# Fitting a helical binder to the glutaredoxin face of Phytophthora ramorum

This site poses a two-sided chemical problem. An oily, partly aromatic patch calls for snug nonpolar packing, while the acidic residues around it call for positive charge, and a single small binder has to serve both. The target is glutaredoxin from Phytophthora ramorum, a member of a family of small redox proteins. Both the structures and the shifts in binding described here are a computer model's predictions; nobody has observed them in an experiment.

Target sequence: EILKMIESHVQTYPVMLYMKGTPSAPQCGFSMQVVRILHAQGVSFDSVNVLDHPEIREGVKEFSQWPTIPQLYVKGEFVGGCDIITDMSKSGELAELLAE

Starting binder sequence: SANAFLNPEKARRVFERVGRVLARLVRRYGVESLEEAVQYLRAFRQNYARRPGSDSEAFREAFRLAAERLAEAARELGFDVSAEEILAR

In silico complex, binder last:
Amino acid sequence: EILKMIESHVQTYPVMLYMKGTPSAPQCGFSMQVVRILHAQGVSFDSVNVLDHPEIREGVKEFSQWPTIPQLYVKGEFVGGCDIITDMSKSGELAELLAE
Amino acid sequence: SANAFLNPEKARRVFERVGRVLARLVRRYGVESLEEAVQYLRAFRQNYARRPGSDSEAFREAFRLAAERLAEAARELGFDVSAEEILAR
């Protein structure tokens, strides 16, 4: 089941980003901004290009109950999309979350 | 797994952070952003609602406190809303 697979992924990988495109070639400005923020934090992360996996794209919307991409998960918990991650980066809260 | 028992302390920390972030976003973008902020808060609540223990007093309190932060931000902008009205959405 797709929801069980998504749960397994976010529990396995400490920082997981569902995005449009890849970190080396983002295909959406919102996805690109989150990648830039994560790179600036110096954190290793894993990603899934939802454009290649329509079942995952629809599945993560149900999983998080949030309708847009990108979606960031840290230590198994949904953190938010581009606006939330941008705000947390500016406040220093993203760095705190990633260091916990 | 999706049915793992809810950790109340972790839920409290998540909702405290979410409440702070969403309140800042409401203050920054104005009262017209409140509906989206409430939708984000609901998404976090529903993400946790799948787990056993999501009907606990600790979980309900964490959600209420986040709603209070949103209500405070809205009132600072002149929009009269209560945490109870946010929770009812």

On the target, W66, F78 and I84 form the heart of the oily patch. Acidic E77, D83, D87 and E93 lie around it, with K90 as a positive exception. The binder's helix 1 runs along the acidic side, where R20 and R24 make salt bridges. Its helix 2 covers the patch with Y40 and F44, and the R50 side chain hydrogen-bonds to the backbone of target F63.

## Both binder helices across the face

The first candidate applies R17→V + R24→H + Y40→K + R50→I to the starting design, and the modelled interface deteriorates sharply. The starting design remains the current lead. There, R17 packs on target M88, R24 pairs with D87 and E93, Y40 packs on W66 and I84, and R50 holds the F63 backbone. The new model settles on no reliable placement, so its contacts can't be read. A likely factor is that lysine puts a charge where an aromatic ring met the oily patch, but the four edits can't be separated.

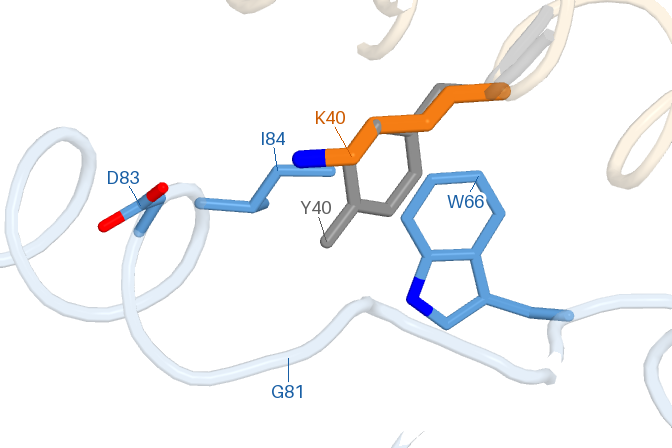
Y40→K laid onto the earlier design's pose, with the old side chain in gray, the new one in orange and target residues W66, G81, D83 and I84 in blue. These views use one predicted model apiece and draw its polar contacts as dashes; the text counts only contacts that most of the models share.

The next candidate carries A37→R + Q39→L, both on helix 2. The modelled interface improves, and this pair becomes the current lead. A37 had no steady partner; R37 forms a salt bridge with target D83. L39 only grazes W66, which Q39 had packed against. Nearby, Y40 gains a hydrogen bond to the V79 backbone and packing on G80, while F44 loses V79. The new charge pairing probably helps, though the edits arrive together.

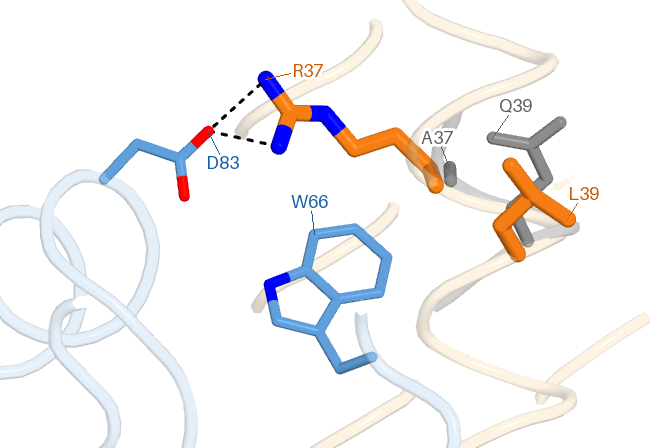
Q39→L and A37→R on helix 2, with target residues W66 and D83.

## The acidic edge and the middle of helix 2

With R20→F + L39→I + R50→E + R51→I, the modelled interface falls far behind the current lead, which stays in place. In that lead, R20 pairs with target E93, R50 packs on F63 and bonds to its backbone, and R51 lies loosely near G76 and E77. The altered binder has no dependable pose. Three arginines vanish beside an acidic surface, which plausibly weakens the attraction, but no single edit can be blamed.

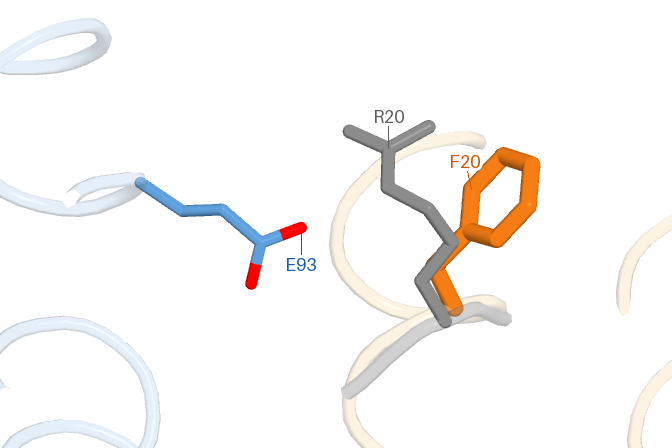
R20→F on helix 1, with target residue E93.

L25→Q + E36→N + R37→E + A43→V spans both helices. Again the modelled interface deteriorates sharply, and the current lead is kept. Before the edits, L25 packs on target I84 and D87, E36 touches W66 while sitting near like-charged D83, R37 pairs with D83, and A43 nestles against Q65 and W66. Afterwards the pose is too uncertain to interpret. R37→E would set negative against negative at D83, a probable cost among several changes.

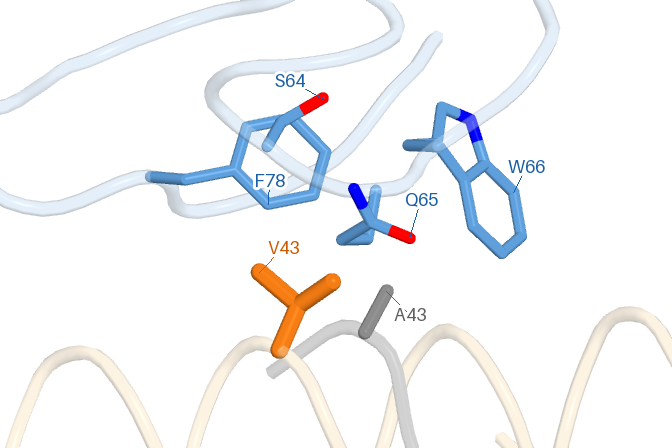
A43→V on helix 2, with target residues S64, Q65, W66 and F78.

## Position 40 and its neighbors

Y40→F, in the middle of helix 2, is a lone edit, so its effect can be read directly. The modelled interface improves, and F40 joins the current lead. Y40 packs on target W66, F78, V79, G80 and I84 and hydrogen-bonds to the V79 backbone. F40 keeps all of that packing except V79 and gives up the hydrogen bond; A43 also loses W66. The inference is that this oily patch values the ring more than the polar hydroxyl.

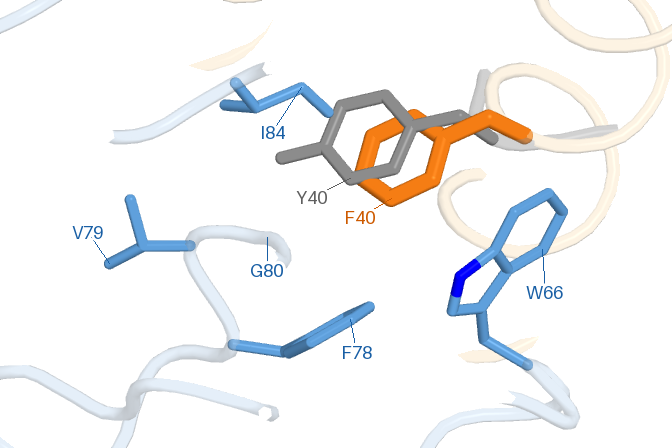
Y40→F on helix 2, with target residues W66, F78, V79, G80 and I84.

R20→T + V21→R + R24→N + F40→Y changes three helix 1 positions and restores the tyrosine. The modelled interface deteriorates sharply, so the current lead keeps F40. Here the pose is readable. T20 and N24 make no steady contact, which removes the salt bridges to target D87 and E93 and the R24 hydrogen bond to S91. R21 finds E93 but doesn't make up for them. Y40 recovers its bond to the V79 backbone, yet L25 loses I84, and N47 and Y48 lose their hydrogen bonds. Lost charge pairing is the likeliest reason for the size of the drop.

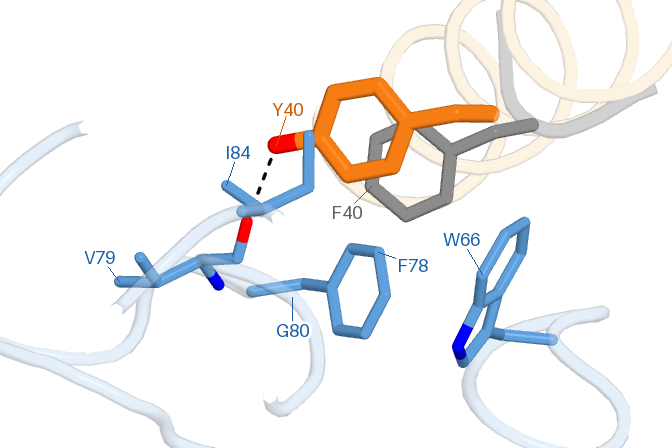
F40→Y on helix 2, with target residues W66, F78, V79, G80 and I84.

S1→K + K10→N + F40→I + F44→V reaches from the N-terminus to the oily patch. The modelled interface is much poorer, and the current lead stands. It has S1 packing on target E7, K10 pairing with E77, F40 spread over W66, F78, G80 and I84, and F44 on F78. None of these contacts can be traced in the new, unsettled model. Swapping two aromatic rings for smaller aliphatic side chains probably leaves the patch less well covered, although the other two edits may contribute.

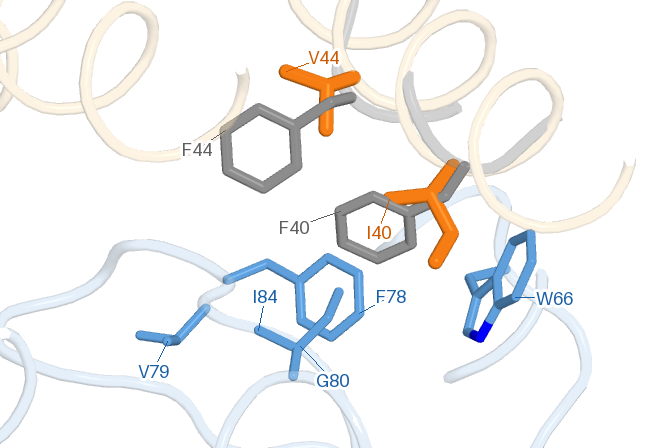
F40→I and F44→V laid onto the earlier design's pose, with target residues W66, F78, V79, G80 and I84.

## Helix 3 and the loop ends

L77→E places a charge on the binder's helix 3. The modelled interface holds about level, and the edit isn't carried forward. Neither the leucine nor the glutamate at this binder position has a steady target contact, which fits the absence of a clear effect.

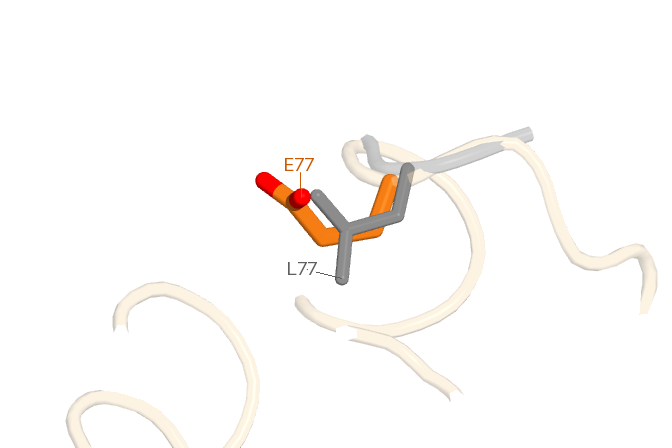
L77→E on helix 3, where no target residue is close enough to be drawn.

S1→V + V21→T + Y48→N + R51→H touches both loops and both helices of the interface. A sharp deterioration of the modelled interface follows, leaving the current lead unchanged. In the lead, S1 packs on target E7, V21 on I84, D87 and M88, while Y48 hydrogen-bonds to E77 and R51 forms a salt bridge with it. The edited model offers no trustworthy pose. Weaker anchoring at E77 is one possible cause, but the set doesn't isolate it.

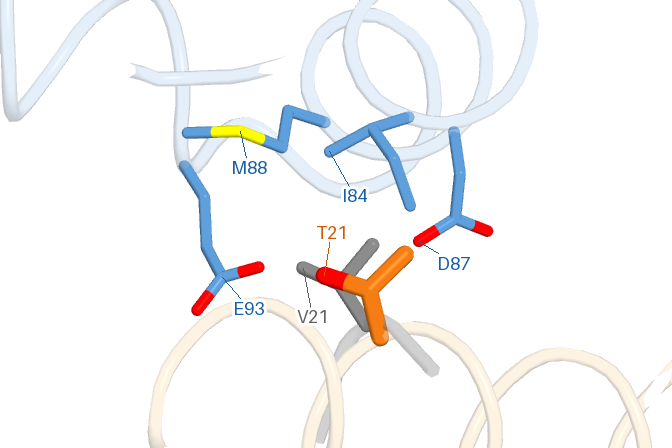
V21→T on helix 1, with target residues I84, D87, M88 and E93.

R37→F + R51→S removes two arginines, one on helix 2 and one in the loop after it. The modelled interface deteriorates sharply, and both arginines stay in the current lead. They pair with target D83 and E77; F37 and S51 have no steady contact. R13 picks up a salt bridge with E100 and A43 regains W66, but L25 loses I84 and N47 loses its bond to the F63 backbone. The loss of two charge pairs is a reasonable explanation, with the share of each unknown.

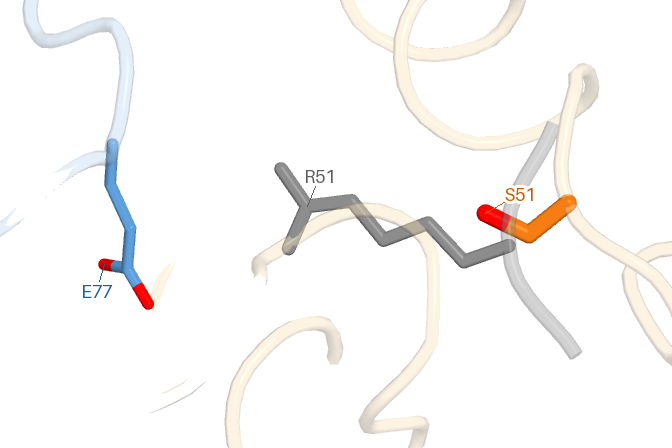
R51→S in the loop after helix 2, with target residue E77.

## Helix 1 against the acidic target helix

V21→T + L25→M + R28→N + Q46→R leaves the modelled interface about where it was, and the current lead isn't replaced. T21 keeps target I84 and hydrogen-bonds to E93, but drops D87 and M88. M25 preserves the packing of L25 on D83, I84 and D87. N28 grazes D87 instead of sitting near like-charged K90, and R46 adds hydrogen bonds to Q65 and its backbone. Gains and losses may cancel, so a level result doesn't show that each edit is neutral.

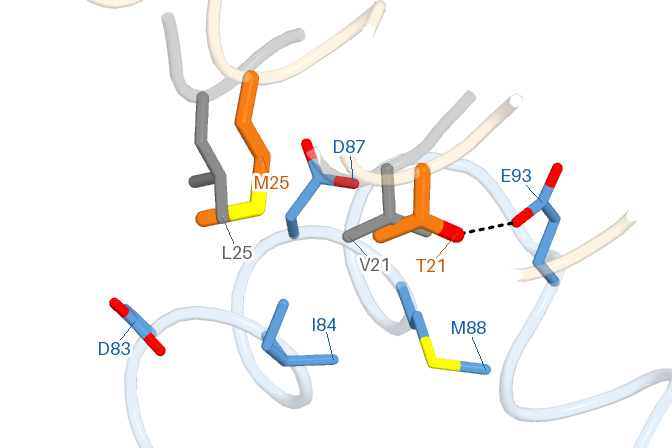
V21→T and L25→M on helix 1, with target residues D83, I84, D87, M88 and E93.

E36→R, a single edit on helix 2, sends the modelled interface sharply downhill; E36 remains in the current lead. E36 packs on target W66 but sits near like-charged D83. R36 relieves that clash of charge and forms a salt bridge with D87, also packing on S91, while the W66 contact disappears. By charge alone this should help, so the contacts don't properly explain the size of the loss.

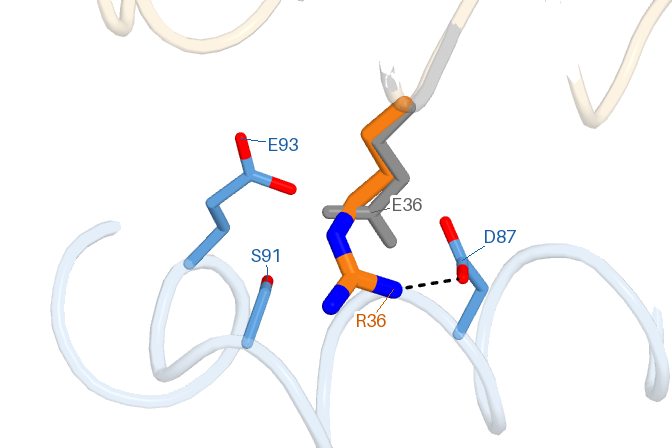
E36→R on helix 2, with the old binder laid onto the new pose and target residues D87, S91 and E93.

R28→D + R50→E reverses two charges, one on each helix. The modelled interface deteriorates, though less severely, and the current lead holds. R28 sits near like-charged target K90; D28 instead comes near like-charged D87. E50 loses the side-chain hydrogen bond that R50 makes to the F63 backbone. Both changes look unfavorable, but their shares can't be divided.

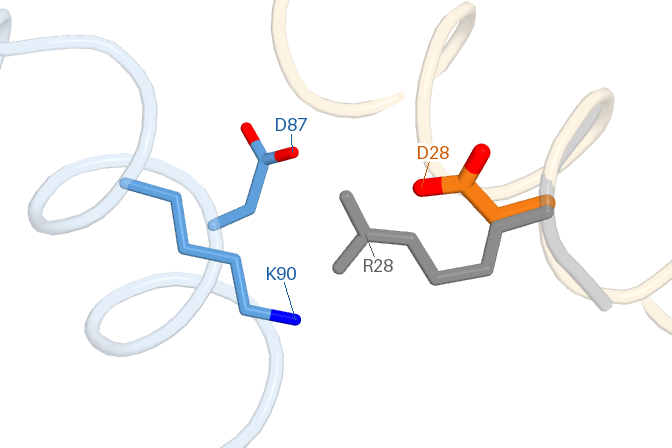
R28→D on helix 1, with target residues D87 and K90.

## The N-terminus and the Q65 loop

S1→T + A2→L + N7→S + Q46→R works mostly at the binder's N-terminal end. The modelled interface improves, and all four edits enter the current lead. T1 exchanges packing on target E7 for a backbone-to-backbone hydrogen bond with G76. L2 packs on F63, where A2 had no steady contact, and R46 hydrogen-bonds to Q65 and its backbone. S7, like N7, touches nothing steadily. Added nonpolar contact at F63 is a plausible contributor, but credit belongs to the set.

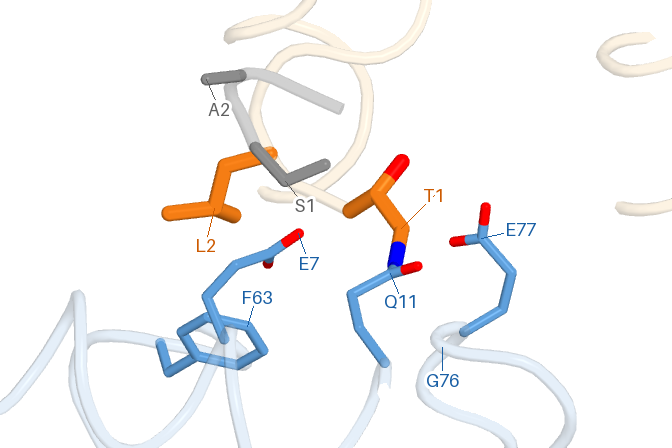
S1→T and A2→L at the N-terminus, with target residues E7, Q11, F63, G76 and E77.

L25→Q + A43→G alters one packing position on each helix. The modelled interface deteriorates sharply, and the current lead retains L25 and A43. These pack on target D83, I84 and D87, and on Q65 and W66, respectively. No firm pose emerges after the edits. Placing a polar glutamine beside I84 probably costs nonpolar packing, while the effect of glycine remains unseparated.

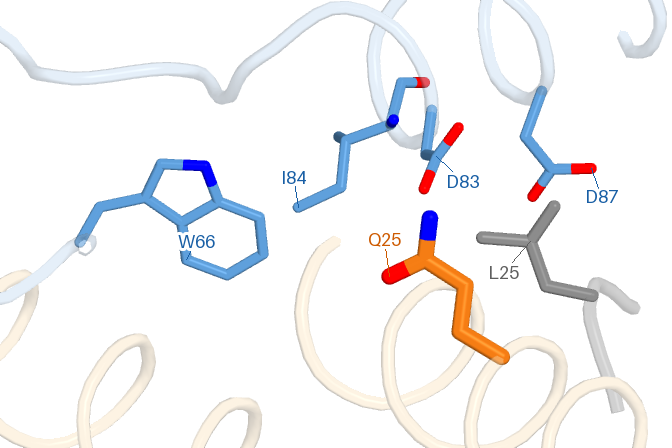
L25→Q on helix 1, with target residues W66, D83, I84 and D87.

R37→F + R46→E takes two positive charges from helix 2. The modelled interface is far weaker for it, and the current lead keeps both arginines. R37 pairs with target D83, and R46 packs on Q65 and hydrogen-bonds to its side chain and backbone. With the new pose unsettled, their replacements can't be assessed contact by contact. Losing the charge pair at D83 is a likely part of the cost.

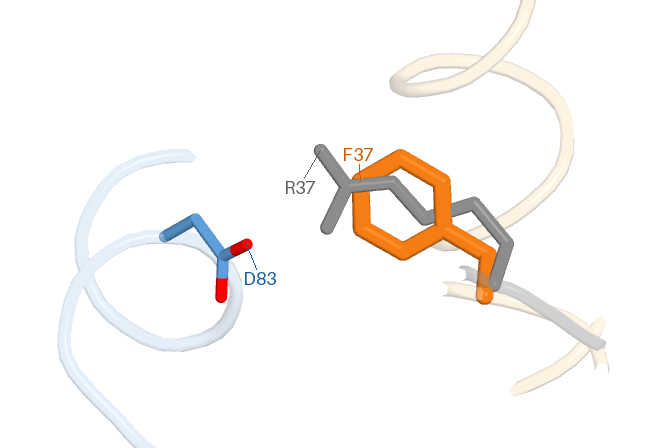
R37→F laid onto the earlier design's pose, with target residue D83.

The overall best is therefore the lead carrying S1→T + A2→L + N7→S + A37→R + Q39→L + Y40→F + Q46→R. Its modelled interface improves greatly on the starting design.

Final binder sequence: TLNAFLSPEKARRVFERVGRVLARLVRRYGVESLEERVLFLRAFRRNYARRPGSDSEAFREAFRLAAERLAEAARELGFDVSAEEILAR

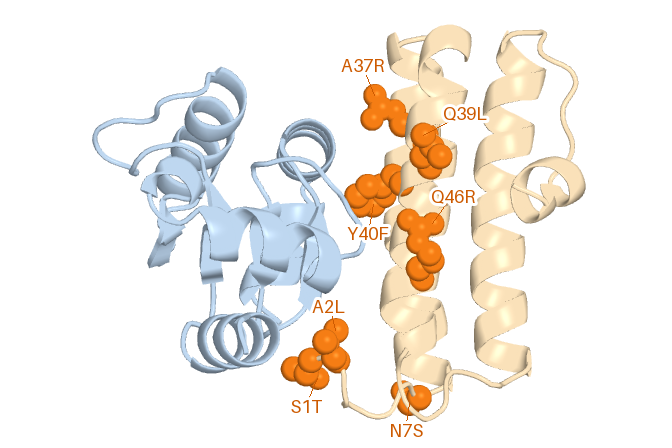
The whole final complex, with the target in pale blue, the binder in pale orange and the side chains that differ from the start as orange spheres.

## What this target wants from a binder

The predictions favor an aromatic, nonpolar side chain at binder position 40, over target W66, F78 and I84. Phenylalanine over tyrosine is the best-supported choice, because that edit was tested alone. Lysine and isoleucine appear only in much weaker sets. Leucine suits position 25; glutamine there accompanies sharp losses twice, while methionine is tolerated within a level set. Alanine is the safer choice at 43, since valine and glycine both appear in failing combinations.

Around the patch, the predictions favor arginine at 20, 24, 37 and 51, facing target E93, D87, D83 and E77. Every set that removes one of them is much weaker, though none isolates a single arginine. R50 merits the same care for its hold on the backbone near F63. R46 fits beside Q65, having appeared in both a level and an improved set.

Positive charge isn't a universal remedy: E36→R alone is sharply unfavorable, so E36 is best left in place. Threonine at 21 remains unresolved, with one level set and one poor one. Helix 3 position 77 appears free to vary. Whether any of these designs truly binds is still unknown.